# Antibody mutations against Salivary protein 15 Iric-2

The target was Salivary protein 15 Iric-2 from Ixodes ricinus.

Target sequence: ASTGKNPVGDAPNGKKNNITFNFPPYVPNHHAFASSLWKLCEESTPKPEMKIVDSRTTYTRRINDLQVNFKDCTFLCKRRFDNVTLDLPKNTPCGPKNQTCENKDQCVPHIPGC

Starting antibody Fv, numbered sequentially along each chain: VH: QVQLQESGPGLVKPSETLSLTCTVSGFSISDASIHWVRQAPGKGLEWLGVINDDGDTAYNTPFTSRLTISVDTSKNQFSLKLSSVTAADTAVYYCARLENETLLHWGQGTLVTVSS VL: EIVLTQSPDFQSVTPKEKVTITCRASQSVSSFLHWYQQKPDQSPKLLIKHVSTLHSGIPSRFSGSGSGTDFTLTINSLEAEDAATYYCQQNNRVPWTFGQGTKLEIK

Predicted starting complex, target first:
Amino acid sequence: ASTGKNPVGDAPNGKKNNITFNFPPYVPNHHAFASSLWKLCEESTPKPEMKIVDSRTTYTRRINDLQVNFKDCTFLCKRRFDNVTLDLPKNTPCGPKNQTCENKDQCVPHIPGC
Amino acid sequence: QVQLQESGPGLVKPSETLSLTCTVSGFSISDASIHWVRQAPGKGLEWLGVINDDGDTAYNTPFTSRLTISVDTSKNQFSLKLSSVTAADTAVYYCARLENETLLHWGQGTLVTVSS
Amino acid sequence: EIVLTQSPDFQSVTPKEKVTITCRASQSVSSFLHWYQQKPDQSPKLLIKHVSTLHSGIPSRFSGSGSGTDFTLTINSLEAEDAATYYCQQNNRVPWTFGQGTKLEIK
Repeated sequence: ASTGKNPVGDAPNGKKNNITFNFPPYVPNHHAFASSLWKLCEESTPKPEMKIVDSRTTYTRRINDLQVNFKDCTFLCKRRFDNVTLDLPKNTPCGPKNQTCENKDQCVPHIPGC
Repeated sequence: QVQLQESGPGLVKPSETLSLTCTVSGFSISDASIHWVRQAPGKGLEWLGVINDDGDTAYNTPFTSRLTISVDTSKNQFSLKLSSVTAADTAVYYCARLENETLLHWGQGTLVTVSS
Repeated sequence: EIVLTQSPDFQSVTPKEKVTITCRASQSVSSFLHWYQQKPDQSPKLLIKHVSTLHSGIPSRFSGSGSGTDFTLTINSLEAEDAATYYCQQNNRVPWTFGQGTKLEIK
């Protein structure tokens, strides 16, 4: 699915989306979480789309819910010509017993689709 | 294991088209960008261009009229075509995968000689 | 296009000595400056990313510094295995560019 291709359509504030995310059940409000990761991805530096001289098309950065690593508290941000691994927010739940990414050594792995 | 392997003819005649294939394994092609870099004998590295999994490309300025980079996701292959070659295009050609903003994984390179 | 100019082009160095290689960019590359090592008949290998971060497995004798337009790769105590050609590379703007290279040889 192209979950990050139209970030306005994926935003929890404005649009109803029928996308089902593969986040663990201990993550509340999956759409809001996805939008927060997308925003971090869009705001990450550098912003290569702004630096391309011949920009006949814009590129919307994307995230993939299957590539969120709750054990390491990272996620993959797909930019036009690179992928960058970014940190999850510190308050992100990373386990079923109130673990958060503030204390990564307490985080447990999650296998997407489970 | 991330692996990239360049292949193609080692000899190309002037004015013809140089065609190379980069076959990849060990990573998902759907989240990869592949760069092509060449190195003339005894010279430095020259960035040629990049393609992402959606087929978006960017080319180094001197090559915009002669270079085509493409992807076939069903075959885990990236291709480079450089038309109208001259002896100046003799080089070792590398494909490289970008990871975390750097060219971390490189193929072994393949020498292409342009000669009559 | 951002031109990266390395200095020196070539240096013959005694083992255990400190080696400094510079890379000057024709315009700011911010922190998007990386260093690669290439030994004869091998592909380039990443040494340092984002100016100063050593890639996993790279010996601590390597370090990088600088910002903006002026960058330095330092080898604090040269080993024989460090004989290679070193390249800086920027990815702040397309087209991505490499410096012309600095070849180090061991006396």

All structures and outcomes here were predicted by computation, and none was measured in an experiment.

## 1. Heavy E101->N

The first candidate carried heavy E101->N in CDR-H3. The glutamate had formed a salt bridge with target R79 and rested against V84, close to the like charge of D82.

The candidate underperformed the starting design in silico, leaving that design as the incumbent. No reliable pose emerged, but losing the salt bridge probably cost more than easing the repulsion gained.

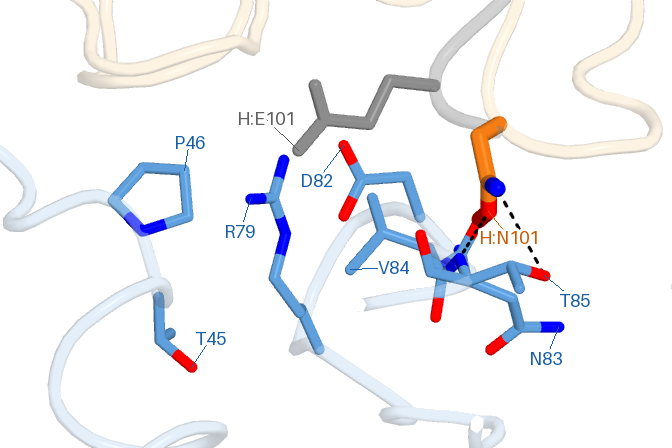
Heavy E101->N near target R79, D82 and V84, with the old side chain gray, the new one orange and target residues blue. These views use one predicted model apiece and draw its polar contacts as dashes; only those that persist from model to model count as bonds in the text.

## 2. Heavy D53->T and N100->D

Heavy D53->T replaced a CDR-H2 aspartate paired with target K78, while heavy N100->D charged a CDR-H3 residue that had hydrogen-bonded to target T85.

This pair was inferior by the score and was dropped. Its placement was uncertain, and either the missing salt bridge or an extra acid near target D82 could have been responsible.

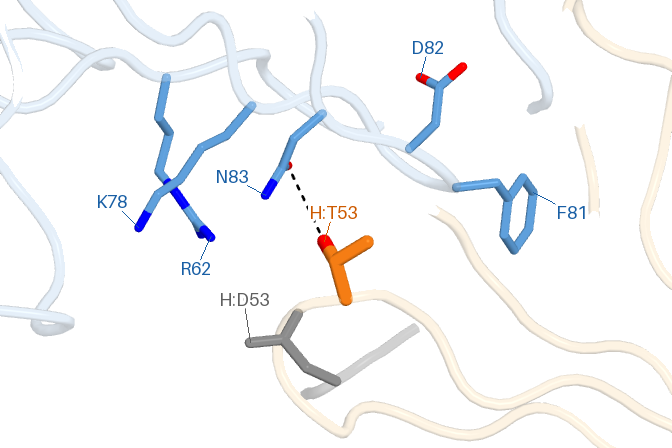
Heavy D53->T with target R62, K78 and F81.

## 3. Heavy D31->N

In CDR-H1, heavy D31->N altered a residue that had hydrogen-bonded to target Q67 through its side chain and to N83 through its backbone.

By the score, the candidate was about level with the incumbent, which stayed. Its contacts could not be assigned confidently, but the tolerance for a neutral amide suggested that the charge here was dispensable.

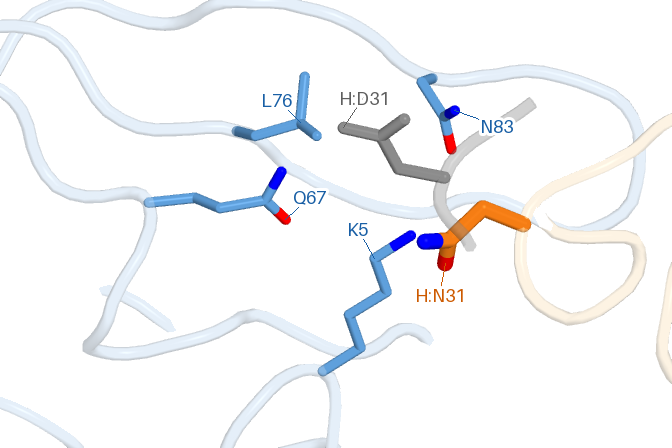
Heavy D31->N beside target Q67, L76 and N83.

## 4. Heavy D54->E and E101->S

Heavy D54->E lengthened the CDR-H2 acid paired with target R62. Heavy E101->S put a small, neutral side chain in place of the partner of target R79.

Together they underperformed in silico, and neither was kept. There was no dependable pose to inspect, although removing the acid at heavy 101 offered a plausible cause, as in candidate 1.

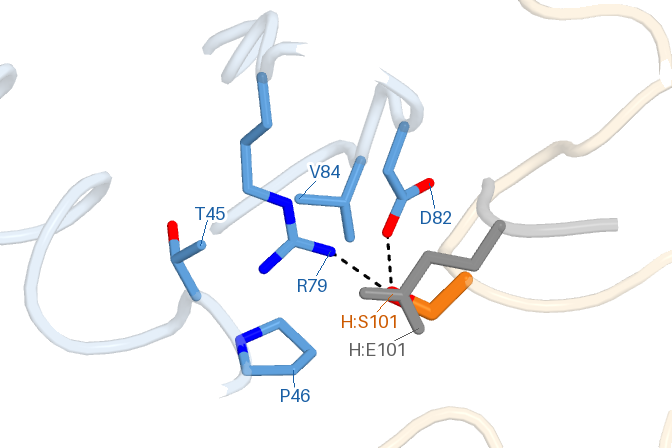
Heavy E101->S near target R79, D82 and V84.

## 5. Heavy D54->E

This candidate carried heavy D54->E alone, adding a methylene to the side chain that had bridged to target R62.

It roughly matched the incumbent in silico and was not adopted. In a shifted pose, heavy E54 paired with target R56, heavy S28 and S30 hydrogen-bonded to the backbone of target A1, and heavy D31 bonded to target T3. The neutral result pointed to heavy E101->S as the likelier liability in candidate 4.

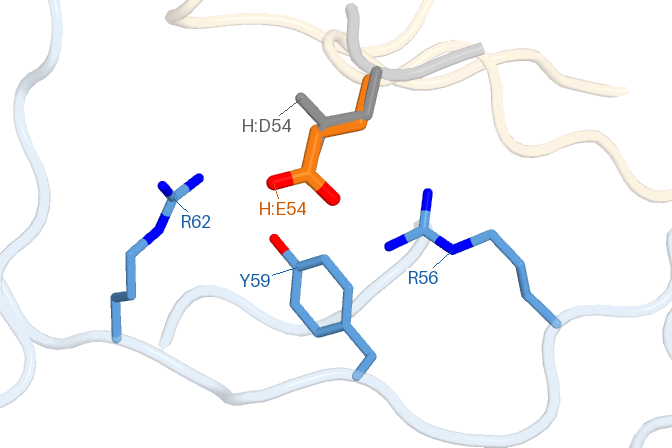
Heavy D54->E with target R56, Y59 and R62, the old binder laid onto the new pose.

## 6. Heavy D56->Y and N100->L

Heavy D56->Y replaced a CDR-H2 acid that had paired with target R80 and touched F81. Heavy N100->L removed the amide bonded to target T85.

The combination proved inferior by the score, so the incumbent remained. No trustworthy pose was obtained. Tyrosine could not supply the charge, nor leucine the side-chain hydrogen bond, and either loss may have mattered.

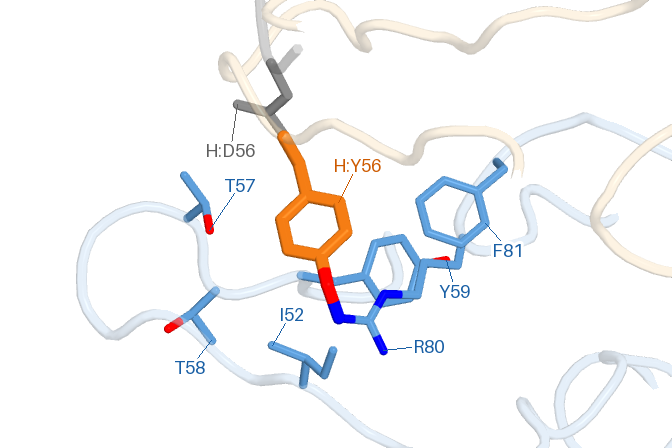
Heavy D56->Y near target Y59, R80 and F81.

## 7. Heavy E99->L

Heavy E99->L changed a CDR-H3 glutamate that had made no consistent contact with the target.

The candidate slightly outperformed the incumbent in silico and took its place. The leucine lay against target N83, and the backbones of heavy N100 and E101 gained hydrogen bonds to target D82, although heavy A58 lost contact with target F81. Exchanging an unpaired acid for a nonpolar group may have helped the loop settle beside the acidic D82.

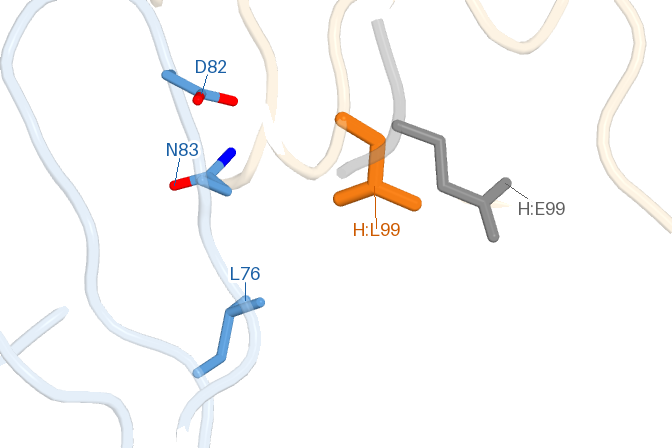
Heavy E99->L with target L76, D82 and N83.

## 8. Heavy L99->Y and N100->I

Heavy L99->Y enlarged the residue resting on target N83. Heavy N100->I replaced an asparagine that had touched target V84, hydrogen-bonded to T85 and used its backbone to bond to D82 and N83.

This candidate underperformed in silico and was set aside. It could not be positioned with confidence. Isoleucine's lack of an amide was one possible cause, and the bulk of tyrosine another.

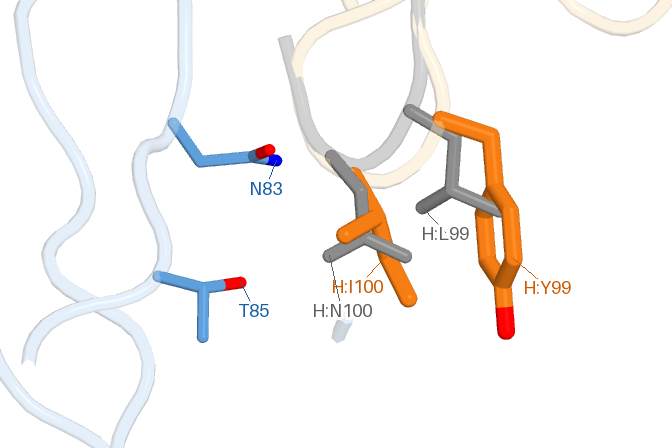
Heavy N100->I and L99->Y near target N83 and T85, the old binder laid onto the new pose.

## 9. Heavy S33->L and L98->Y

Heavy S33->L removed a CDR-H1 serine that had touched target F81 and hydrogen-bonded to its backbone. Heavy L98->Y changed a CDR-H3 residue lying against target D82.

The result was comparable by the score, and the incumbent held. The pose moved, with heavy L33 still against target F81 and heavy Y98 only grazing F81 and D82. Heavy D56 gained hydrogen bonds to target S55 and T57, perhaps offsetting bonds lost to target K78, F81 and N83.

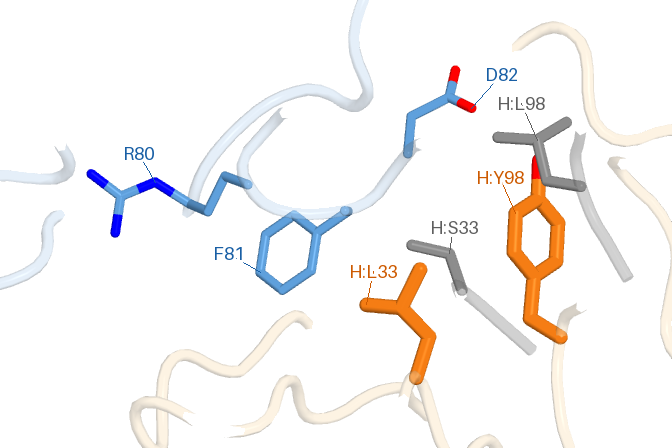
Heavy S33->L and L98->Y with target R80, F81 and D82.

## 10. Heavy D54->E and E101->D

Heavy D54->E lengthened the partner of target R62, and heavy E101->D shortened the partner of target R79.

In silico the candidate was on a par with the incumbent, which was retained. Heavy E54 still paired with target R62, while heavy D101 switched to target K47. Light H50 also reached K47, and light N92 and R93 engaged target E49, but some heavy-chain contacts with target K78, D82 and N83 disappeared. Set beside candidates 1 and 4, this suggested that charge mattered more than length at heavy 101.

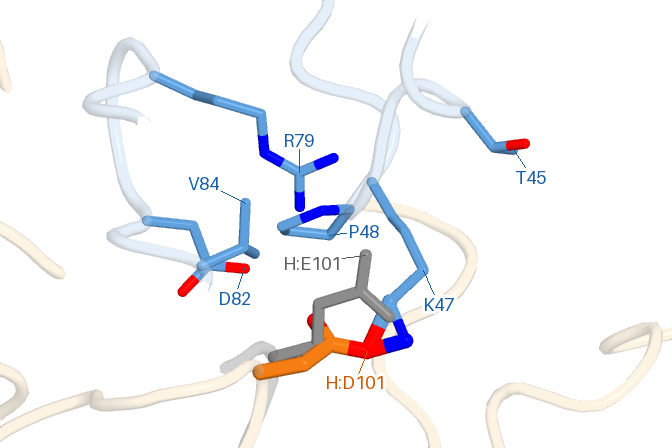
Heavy E101->D near target K47, R79 and D82.

## 11. Heavy D31->L and L98->S

Heavy D31->L replaced an aspartate that, in the incumbent, had held target N83 through its backbone. Heavy L98->S put a hydroxyl where leucine had pressed against target D82.

Superior by the score, this candidate became the incumbent. Heavy L31 kept the backbone bond and nestled against target N64, Q67, L76 and K78. Heavy S98 hydrogen-bonded to target D82 and the backbone of F81, and the backbone of heavy L99 also bonded to D82.

Each side chain seemed better matched to its surroundings, with leucine covering nonpolar surface and serine giving a carboxylate a polar partner. Their contributions could not be separated.

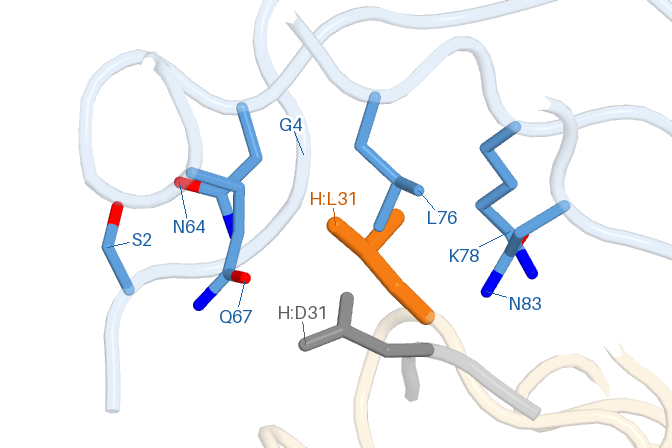
Heavy D31->L among target N64, Q67, L76, K78 and N83.

## 12. Heavy N52->Y and S98->N

Heavy N52->Y replaced a CDR-H2 asparagine hydrogen-bonded to the backbone of target R80. Heavy S98->N enlarged the serine bonded to target F81 and D82.

The pair underperformed in silico by a wide margin and was discarded. Without a credible pose the cause remained uncertain, though larger side chains may have disrupted the close hydrogen bonding around target F81.

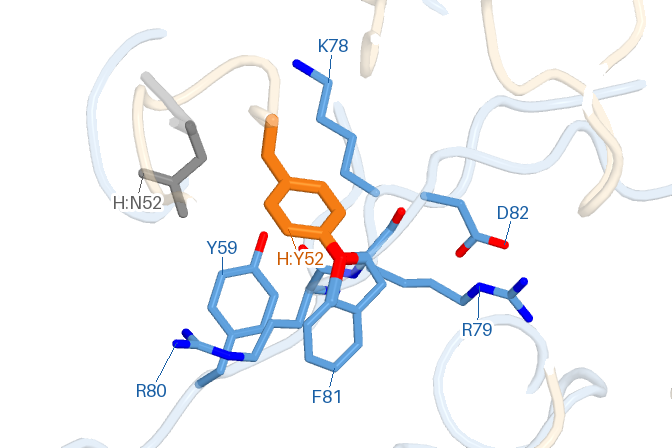
Heavy N52->Y near target R80, F81 and D82.

## 13. Heavy D56->M and N100->L

Heavy D56->M removed the acid that had paired with target R80 and touched F81, while heavy N100->L took away the amide bonded to target T85.

By the score this candidate was far inferior, leaving the incumbent in place. Its pose was unresolved. As in candidate 6, the loss of polar partners for R80 and T85 was a likely reason, but neither mutation was tested alone.

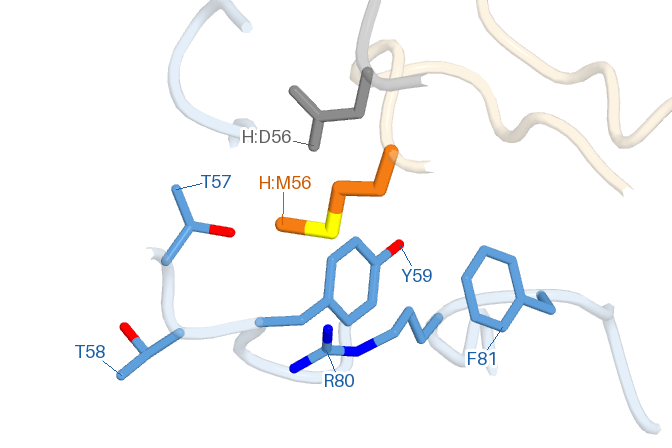
Heavy D56->M beside target Y59, R80 and F81.

## 14. Light F32->Y and V94->F

Light F32->Y added a hydroxyl to a CDR-L1 ring resting on target K47. Light V94->F enlarged a CDR-L3 residue that had lacked any lasting target contact.

The candidate outperformed the incumbent in silico, and both mutations were kept. Light Y32 stayed on target K47, while light F94 reached target E49, M50 and F81. As the pose shifted, heavy S30 regained a backbone bond to target K78, heavy D56 leaned on target R80, and heavy L31 traded packing on target K78 for N83. The larger ring plausibly filled unused space, although its effect was not isolated from that of the tyrosine.

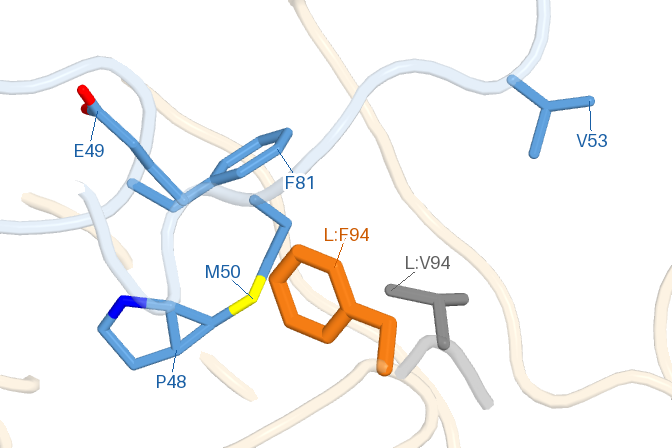
Light V94->F with target E49, M50 and F81.

## The resulting design

Candidate 14 was the best overall and was far superior to the starting design by the score. It carried heavy D31->L, L98->S and E99->L with light F32->Y and V94->F, and its interface was predicted with moderate confidence.

Final sequence: VH: QVQLQESGPGLVKPSETLSLTCTVSGFSISLASIHWVRQAPGKGLEWLGVINDDGDTAYNTPFTSRLTISVDTSKNQFSLKLSSVTAADTAVYYCARSLNETLLHWGQGTLVTVSS VL: EIVLTQSPDFQSVTPKEKVTITCRASQSVSSYLHWYQQKPDQSPKLLIKHVSTLHSGIPSRFSGSGSGTDFTLTINSLEAEDAATYYCQQNNRFPWTFGQGTKLEIK

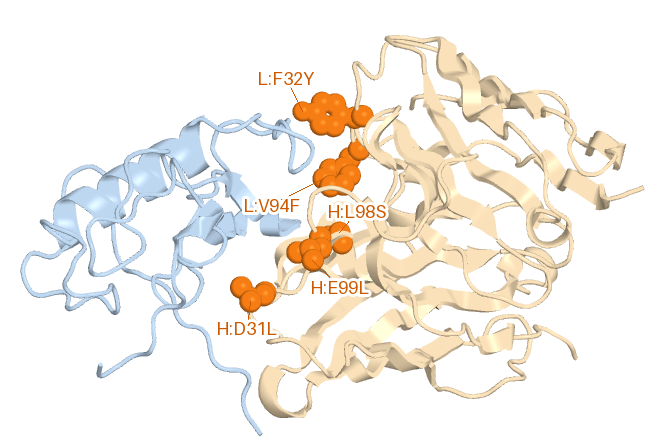
The whole final complex, with the target pale blue, the binder pale orange and side chains that differ from the start as orange spheres.

## What this target wanted from a binder

The predictions favored an interface centered on target K78 to T85, with acids facing the basic residues. Heavy D53 paired with target K78, heavy D54 with K5 and R62, heavy D56 with R80, and heavy E101 with R79. Either acid length appeared acceptable at heavy 54 and 101.

They also favored compact polar side chains at heavy S33, N52, S98 and N100, which hydrogen-bonded to the target backbone along this stretch. Nonpolar packing completed the site, with leucine at heavy 31 near target L76, leucine at heavy 99 on target N83, and an aromatic ring at light 32 on target K47. Heavy V50, heavy A58 and light F94 gathered around target F81.

The predictions disfavored removing the charge at heavy 101. Candidates that lost the acid at heavy 53 or 56, replaced heavy N100, or enlarged heavy N52 and S98 together also underperformed in silico, though those cautions rested on paired mutations.